The target is 3-hydroxyacyl-[acyl-carrier-protein] dehydratase from a Syntrophomonadaceae bacterium.

Target sequence: MNKSVMEVLPQKPPFLMVDRILELVHGKKAVGIKTLGSNEPYFSGHFPGHPIMPGVLLIEAINQVGEYVLLNDPKFNGKLVFFAGCNNVRFRRPAVPGDVLLITTELVDSESRIGLGRGKIEIEGKLACEADLSFYIEGQ

Starting nanobody, numbered sequentially along the chain: QVQLVESGGGLVQPGGRLRLSCAASGFTDPISAMQWYRQSPGTERELVAAILLNYDLTDYGDSVKGRFTISRDNAKTTVYLEMNSLKPEDTATYYCSAISDFRKYWGRGTQVTVSS

The two are predicted to dock like this:
Amino acid sequence: MNKSVMEVLPQKPPFLMVDRILELVHGKKAVGIKTLGSNEPYFSGHFPGHPIMPGVLLIEAINQVGEYVLLNDPKFNGKLVFFAGCNNVRFRRPAVPGDVLLITTELVDSESRIGLGRGKIEIEGKLACEADLSFYIEGQ
Amino acid sequence: QVQLVESGGGLVQPGGRLRLSCAASGFTDPISAMQWYRQSPGTERELVAAILLNYDLTDYGDSVKGRFTISRDNAKTTVYLEMNSLKPEDTATYYCSAISDFRKYWGRGTQVTVSS
């Protein structure tokens, strides 16, 4: 059983965008899951009467799954991960209350404090979001 | 098609310095990152230095931190490793690697030997 996201990630509720990790390939890849409740804090304001998860939070979910892969390594345990940038971002469908997000983030070159990731979010087997991310882990 | 060519290796005395170069050619997608690795006989390959080219963010292995510096040219097609205060334990084959479109590519390596 994989360590809980609460044990590994520095983010905590309400800024925790992943419920649990379903698959972990050490240093390479993780698959996480997030079930969107109607009471997620952003739905009341985004948008009143039309709840839609903000696209930037879909990117953050991809990022947090990538952080899990990095921080699950004892070498980086307990460190903060900083978001350096993103590109090739596409939003294919809205994520709404009741949706289950399947979040896959793959890393390349996870041996250093500099990380590059490629991730996607699927809802019911269809692509909802994809992004390439770069991030770095705080020093000593 | 895609090539990474290391140069600048050689024999040097302890306390000396060397500058390695890695020239990238044939890439159709932008290079996102480049790294230096090294390997001595009977050991696993270890990370020496890394750079994210678009952000000039760098990282170093603990054993070389403060002595080695990774940098790049303006075109982001060549990276350098400035190696100072060289020690016998730095003796290894040094390999360049690059990441483009989330694929990792390797050079053939260049030998660095530190001995008196």
């Amino acid at each position: 059983m994989n360590k809980s996201v609460m044990e590994v990630l520095p983010q905590k509720p309400p800024f925790l965008m992943v419920d649990r990790i379903l698959e972990l390939v050490h240093g390479k890849k993780a698959v996480g899951i997030k079930t969107l409740g109607s009471n997620e804090p952003y739905f009341s304001g985004h948008f009143p009467g039309h709840p839609i998860m903000p696209g930037v939070l879909l990117i953050e979910a991809i990022n947090q799954v990538g952080e899990y892969v990095l921080l699950n390594d004892p070498k980086f345990n307990g460190k903060l991960v900083f978001f350096a940038g993103c590109n090739n971002v596409r939003f294919r469908r809205p994520a709404v209350p009741g949706d289950v997000l399947l979040i896959t983030t793959e890393l390349v070159d996870s041996e250093s404090r500099i990380g590059l990731g490629r991730g996607k979010i699927e809802i019911e087997g269809k692509l909802a979001c994809e992004a390439d991310l770069s991030f770095y882990i705080e020093g000593q | 098609q895609v090539q990474l060519v290391e140069s600048g290796g050689g024999l040097v005395q302890p306390g000396g310095r060397l500058r390695l170069s890695c020239a990238a050619s044939g890439f159709t997608d932008p290079i996102s990152a480049m790294q230096w690795y090294r390997q001595s006989p009977g050991t696993e390959r270890e990370l020496v230095a890394a750079i994210l080219l678009n952000y000039d963010l760098t990282d170093y292995g603990d054993s070389v931190k403060g002595r080695f510096t990774i940098s790049r040219d303006n075109a982001k097609t060549t990276v350098y490793l400035e190696m100072n205060s060289l020690k016998p334990e730095d003796t290894a084959t040094y390999y360049c690697s690059a990441i483009s479109d989330f694929r990792k590519y390797w050079g053939r390596g260049t030998q660095v030997t530190v001995s008196s």

All structures here were computed, and every change in binding is a prediction rather than a measurement.

## Candidate 1: Leu52→Phe

Replacing Leu52 with phenylalanine in the binder's CDR2 gave a large predicted loss against the starting design, which served as the first reference. The leucine had rested against target Ile114 and Leu116, two hydrophobic strand residues. The candidate could not be placed on the target with confidence, so its contacts were unknown, but a rigid ring may have been too bulky here.

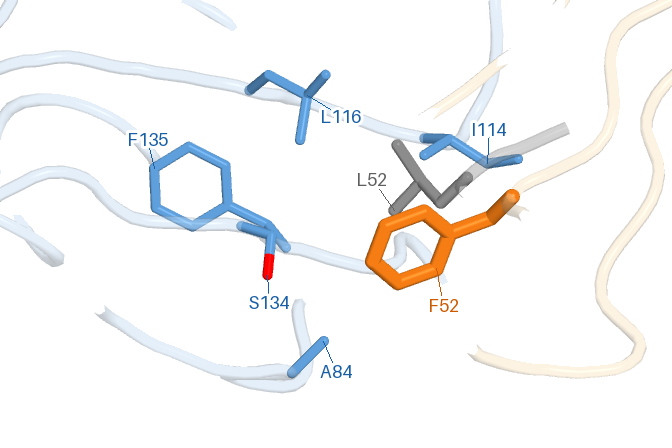
Leu52→Phe near target Ile114, Leu116 and Ser134, with the old side chain in gray, the new one in orange and target residues in blue. Here and below, any dashes link polar atoms that lie close in one sampled model; only those that persist from model to model count as bonds in the text.

## Candidate 2: Ala50→Val

Ala50→Val, also in CDR2, was predicted to be very damaging. Alanine's methyl group had touched target Ile114, and no reliable binding pose emerged with valine. One possible reason is that valine branches right next to the backbone, adding width where there may have been little room.

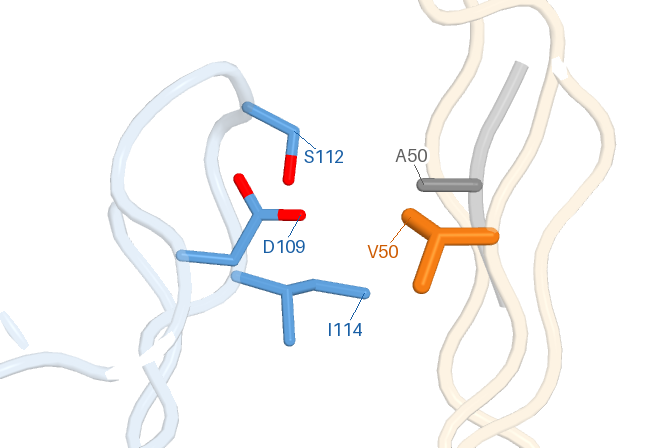
Ala50→Val beside target Asp109, Ser112 and Ile114.

## Candidate 3: Ala50→Ile

With Ala50→Ile, the nanobody was expected to be a weaker binder than the reference. Again the model gave no trustworthy pose to compare with alanine's contact on target Ile114. Isoleucine shares valine's early branch, and the two results suggested that branched hydrophobic bulk suited this spot poorly.

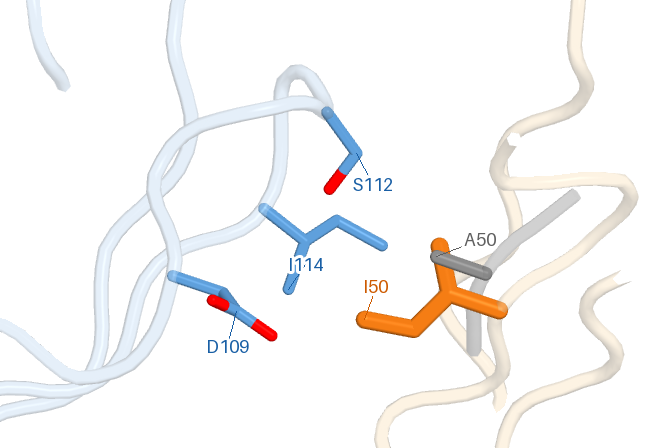
Ala50→Ile with target Asp109, Ser112 and Ile114.

## Candidate 4: Ile99→Met

In CDR3, Ile99→Met was predicted to be harmful. Isoleucine had lain against target Val108 and Leu116, while the methionine candidate's placement was uncertain. Both side chains are hydrophobic, so the compact shape of isoleucine may have fitted this patch better than a longer, more flexible chain.

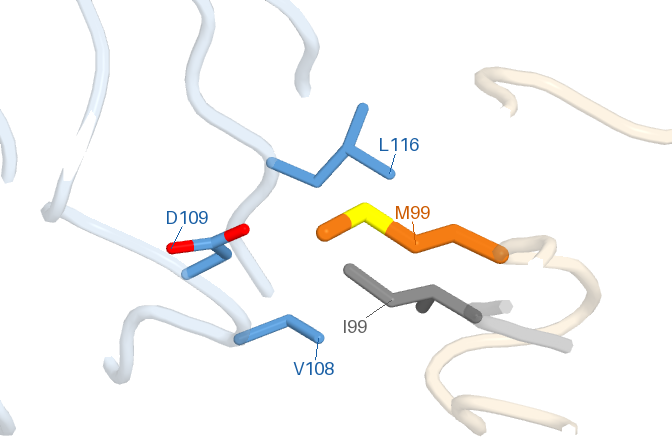
Ile99→Met near target Val108, Asp109 and Leu116.

## Candidate 5: Leu57→Val

Shortening CDR2's Leu57 to valine brought a large predicted gain, and this candidate became the reference. Both residues packed against target Tyr136, so the differences lay elsewhere. Binder Tyr55 gained a hydrogen bond to the backbone of target Ala84, the backbone of binder Thr58 bonded to target Arg113, and binder Leu47 met target Glu111.

Some contacts disappeared too. Binder Leu52 left target Leu116, and binder Asp59 lost its salt bridge to target Arg113 and its contact with Ile114. The smaller side chain may have let the loop settle into a better overall fit.

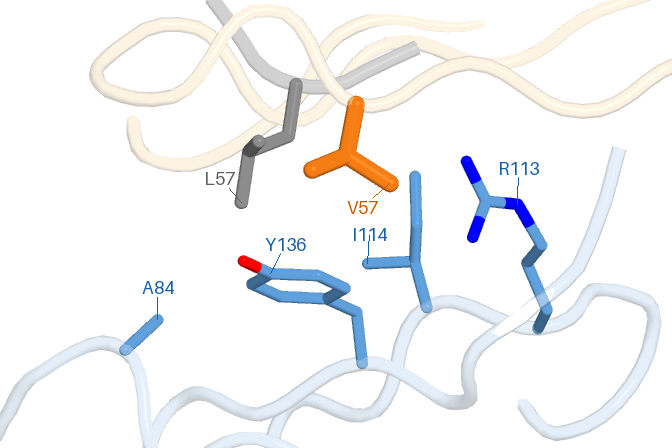
Leu57→Val among target Ala84, Arg113, Ile114 and Tyr136.

## Candidate 6: Asp59→Gly

A large predicted loss followed Asp59→Gly in CDR2. The aspartate had sat against Ser112 and Arg113 in a target loop and hydrogen-bonded to the Arg113 backbone. With glycine, no dependable pose was found. Removing the side chain probably took away a polar anchor, and may also have loosened the binder's own backbone.

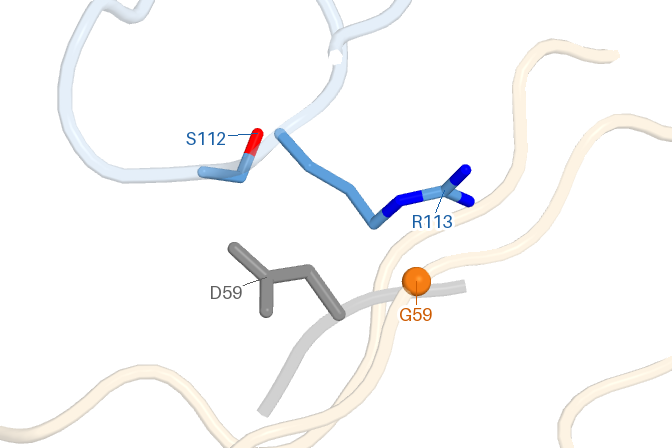
Asp59→Gly next to target Ser112 and Arg113.

## Candidate 7: Ala50→Arg

Ala50→Arg was predicted to be advantageous and was carried forward with Val57. In the reference, alanine had only grazed target Ser112 and Ile114. Arginine packed against both and formed a salt bridge with target Asp109. Nearby, binder Val57 reached target Ile114, while binder Asp59 recovered its salt bridge to target Arg113 and traded packing on Ser112 for a hydrogen bond.

Arginine is slender near the backbone and carries its charge at the tip, which plausibly let it pass Ile114 and reach the acid. Valine and isoleucine offered neither feature, although they had been tried before Val57 was in place.

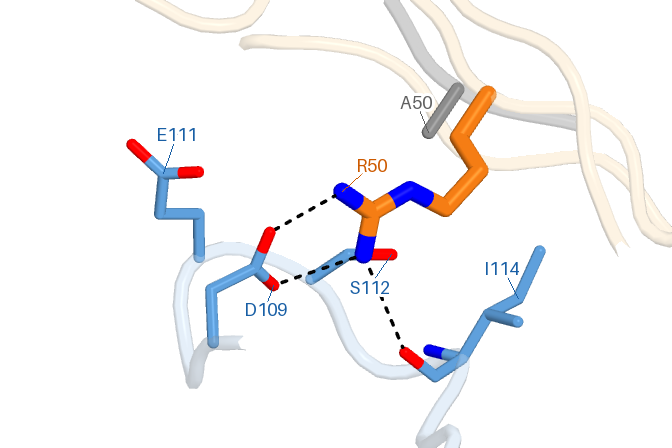
Ala50→Arg with target Asp109, Glu111, Ser112 and Ile114.

## Candidate 8: Ser32→Asp

The CDR1 replacement Ser32→Asp was predicted to be harmless, with no real gain, and the reference stayed. Aspartate touched target Leu116 just as serine had. Its charge found no partner but carried no apparent cost, suggesting that the position was not tightly buried.

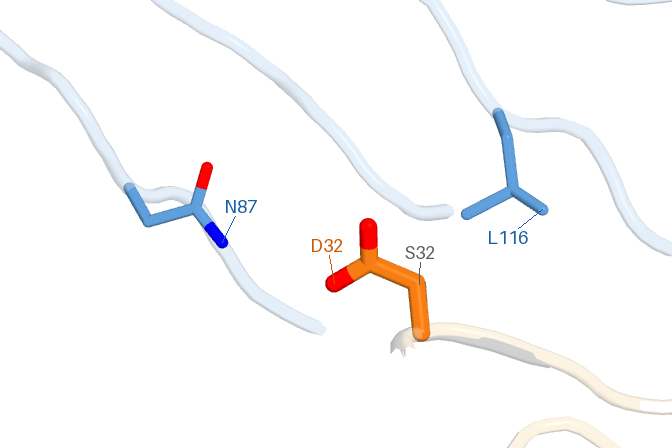
Ser32→Asp near target Asn87 and Leu116.

## Candidate 9: Leu52→Phe with Val57 and Arg50

On the updated reference, Leu52→Phe was expected to make a much weaker binder. This time there were contacts to compare: phenylalanine kept leucine's packing on target Ile114 and Ser134 and added Ala84. Binder Leu47 and Arg50 both stopped packing against target Ser112, though Arg50 gained a hydrogen bond to it.

Those shifts did not readily explain so large a loss. Still, the ring had now fared badly in two backgrounds, consistent with a space better sized for leucine.

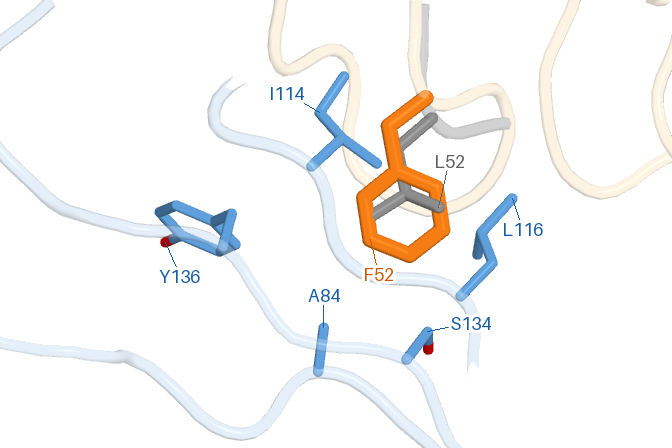
Leu52→Phe among target Ala84, Ile114, Leu116, Ser134 and Tyr136.

## Candidate 10: Tyr55→Val

Tyr55→Val in CDR2 was predicted to be helpful, and it joined Arg50 and Val57 in a new reference. Tyrosine had packed on target Ala84 and hydrogen-bonded to its backbone. Valine kept the packing and added target Tyr136, while binder Asn54 took over the bond to the Ala84 backbone.

Around target Ser112, binder Arg50 switched from packing to hydrogen bonding, Asp59 did the reverse, and Leu47 lost touch. A compact hydrophobic residue seemed to suit the surface at Ala84 and Tyr136, perhaps because a neighbor could supply the polar contact.

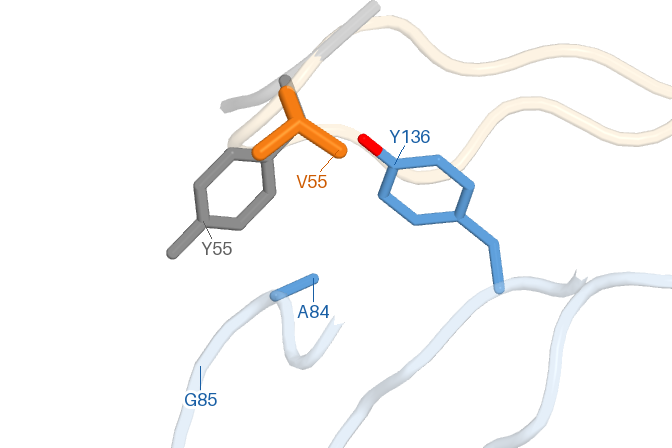
Tyr55→Val beside target Ala84, Gly85 and Tyr136.

## Candidate 11: Ser32→Gly

Predicted binding hardly moved with Ser32→Gly, which was not kept. Glycine only brushed target Leu116, but binder Ala33 and Leu52 both came into contact with that residue. They may have made up for whatever the serine had contributed.

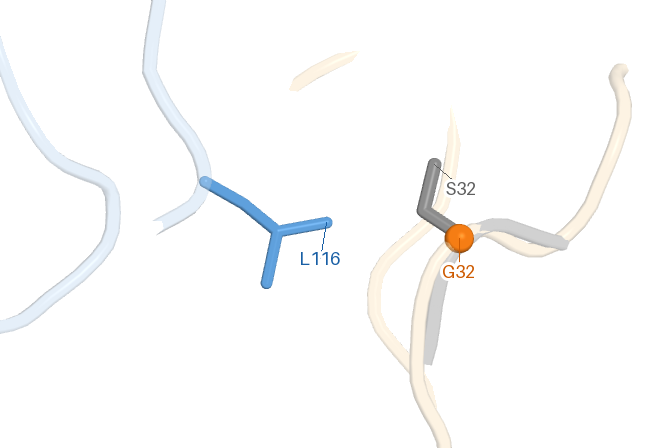
Ser32→Gly near target Leu116.

## Candidate 12: Ser32→Leu

Ser32→Leu was predicted to be tolerated, without improving on the reference. Leucine lay against target Leu116, as serine had, and the hydrophobic pairing brought no evident benefit. With acidic, minimal and hydrophobic replacements all about level, this position appeared to matter little, and serine remained.

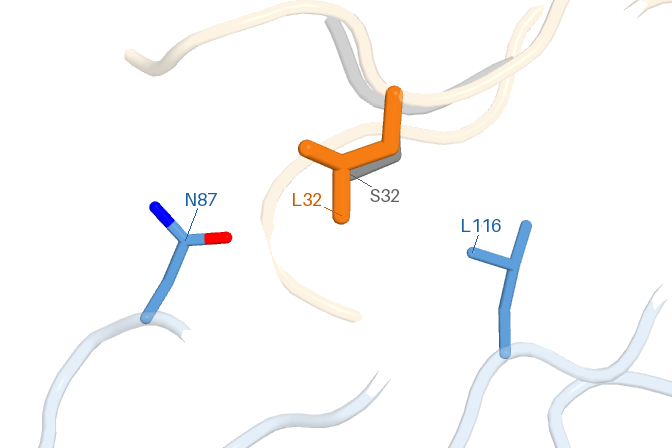
Ser32→Leu with target Asn87 and Leu116.

## Candidate 13: Asp101→Ala

In CDR3, Asp101→Ala produced neither a predicted gain nor a loss, so the reference was unchanged. Aspartate had formed a salt bridge with target Arg118, but it also sat close to the like charge of target Asp132. Alanine removed both interactions and hydrogen-bonded to Arg118 through its backbone. Binder Lys104 also met target Val108, while binder Ser32 left target Leu116. The lost attraction and the relieved repulsion may have roughly canceled.

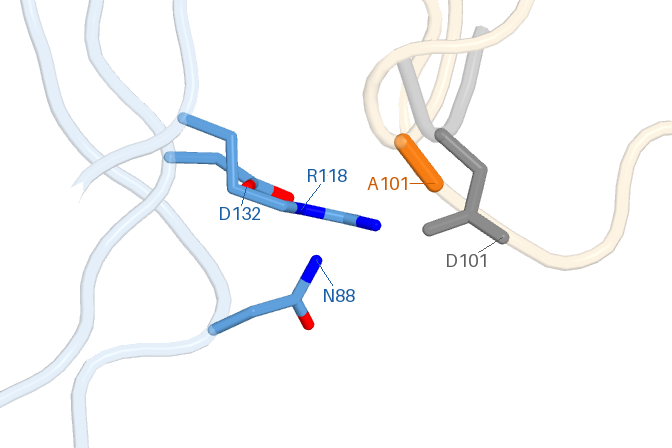
Asp101→Ala near target Asn88, Arg118 and Asp132.

## Candidate 14: Arg50→Asn

Arg50→Asn was predicted to be highly damaging. Asparagine preserved the hydrogen bond to target Ser112 and the packing on Ile114, but the salt bridge to Asp109 was gone. Binder Lys104 also lost its salt bridge to target Glu111. Since the other contacts at position 50 survived, charge pairing with this acidic loop was probably central to arginine's value.

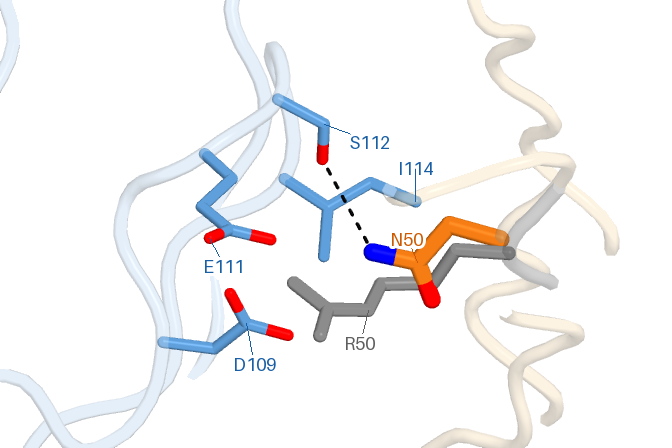
Arg50→Asn with target Asp109, Glu111, Ser112 and Ile114.

## Candidate 15: Val57→Trp

The Val57→Trp candidate was expected to be a weaker binder. Valine had packed against target Ile114 and Tyr136. Tryptophan kept Tyr136 but gave up Ile114 for Phe82 and Ala84, and binder Val55 lost its own contact with Ala84.

Binder Arg50 moved its hydrogen bond from target Ser112 to the Ile114 backbone and, along with Leu47, packed on Ser112. Binder Ser32 came away from target Leu116. The large ring seemed to win its new contacts by unsettling its neighbors.

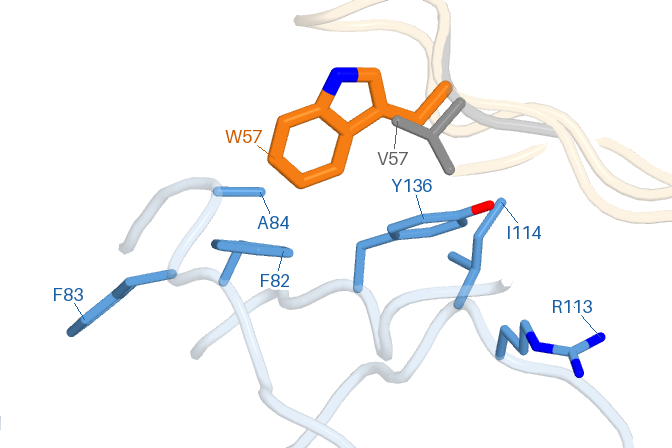
Val57→Trp among target Phe82, Ala84, Ile114 and Tyr136.

## Candidate 16: Asp59→Tyr

Asp59→Tyr resulted in a predicted loss. Tyrosine stayed against target Ser112 and reached Gln140, which also accepted or donated a hydrogen bond with the backbone of binder Tyr60. However, aspartate's packing on target Arg113 and its bond to that residue's backbone both vanished. Together with the glycine result, this pointed to the hold on Arg113 as the position's main contribution.

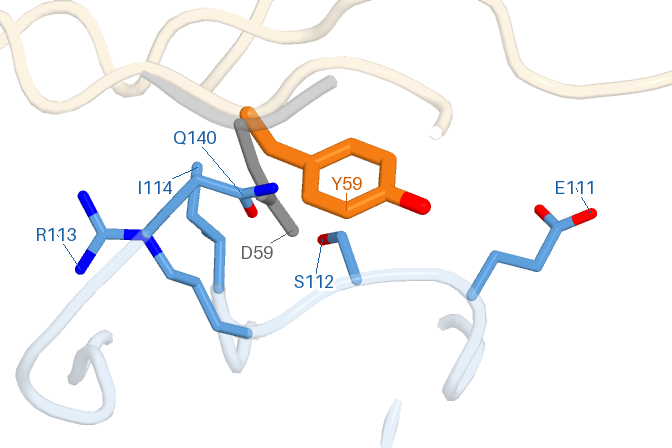
Asp59→Tyr near target Ser112, Arg113 and Gln140.

## Candidate 17: Val57→Leu

Restoring the original residue with Val57→Leu was predicted to be harmful. Leucine touched the same target residues as valine, Ile114 and Tyr136, but its surroundings changed. Binder Asn54 lost its bond to the backbone of target Ala84, and binder Leu52 left target Ser134. Binder Arg50 and Leu47 shifted around target Ser112 as they had with tryptophan. Even slightly more bulk here apparently disturbed the seating of CDR2.

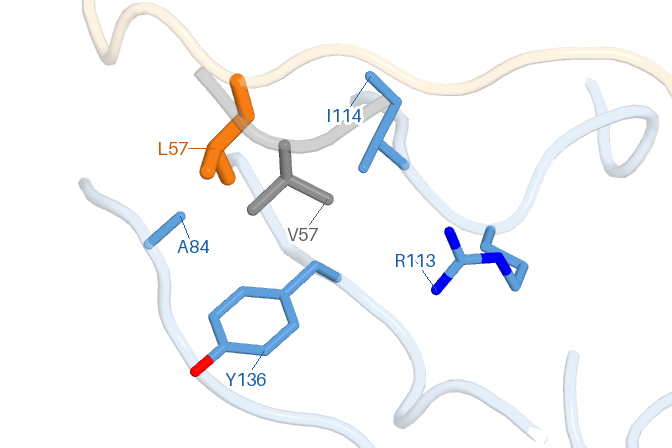
Val57→Leu with target Ala84, Arg113, Ile114 and Tyr136.

## Candidate 18: Phe102→Met

Phe102→Met in CDR3 was predicted to be tolerated but no better, and it was not adopted. Phenylalanine had covered target Glu106, Leu107, Val108, Gly117 and Arg118. Methionine kept the last three and exchanged the others for Leu116 and Asp132, while binder Ser32 lost contact with target Leu116. A flexible hydrophobic chain seemed able to cover this broad patch about as well as a ring.

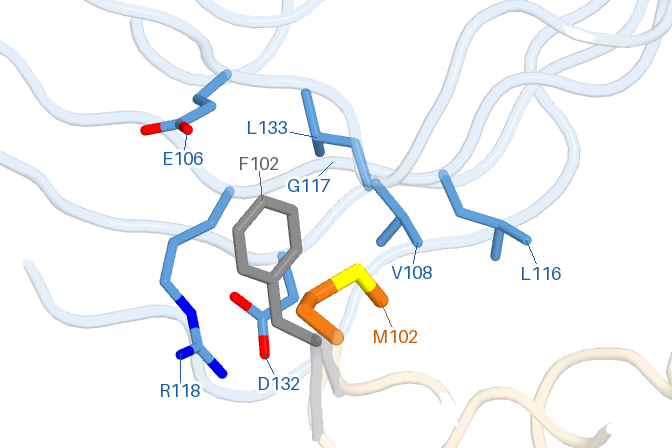
Phe102→Met over target Glu106, Val108, Leu116, Gly117, Arg118 and Asp132.

## The final design and what the predictions favor

The best design overall was candidate 10, carrying Ala50→Arg, Tyr55→Val and Leu57→Val, all in CDR2. It had a confidently modeled interface and was expected to be a much stronger binder than the starting nanobody.

Final sequence: QVQLVESGGGLVQPGGRLRLSCAASGFTDPISAMQWYRQSPGTERELVARILLNVDVTDYGDSVKGRFTISRDNAKTTVYLEMNSLKPEDTATYYCSAISDFRKYWGRGTQVTVSS

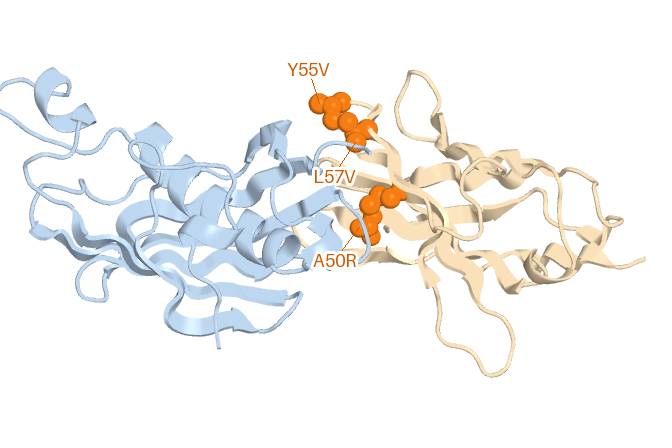
The whole final complex, with the target in pale blue, the binder in pale orange and the side chains that differ from the start as orange spheres.

The predictions favor positive charge facing the target's acidic loop. Binder position 50 did best with a long, basic side chain that reached target Asp109, alongside binder Lys104, which paired with Asp109 and Glu111. At binder position 59, they favor aspartate bonded to the backbone of target Arg113.

Over the target's Ala84, Ile114 and Tyr136, they favor modest hydrophobic side chains: valine at binder positions 55 and 57 and leucine at 52, with Asn54 bonding to the Ala84 backbone. In CDR3, isoleucine at 99 suited target Val108 and Leu116, while 102 accepted either phenylalanine or methionine. Binder positions 32 and 101 were forgiving of the replacements tried.

The choices to avoid, by these predictions, are aromatic rings at binder positions 52, 55, 57 and 59, leucine at 57, glycine at 59, methionine at 99, and branched hydrophobic or short neutral residues at 50. Touching more of the target was not enough: the favored side chains made their own contacts while appearing to leave their neighbors room to make theirs.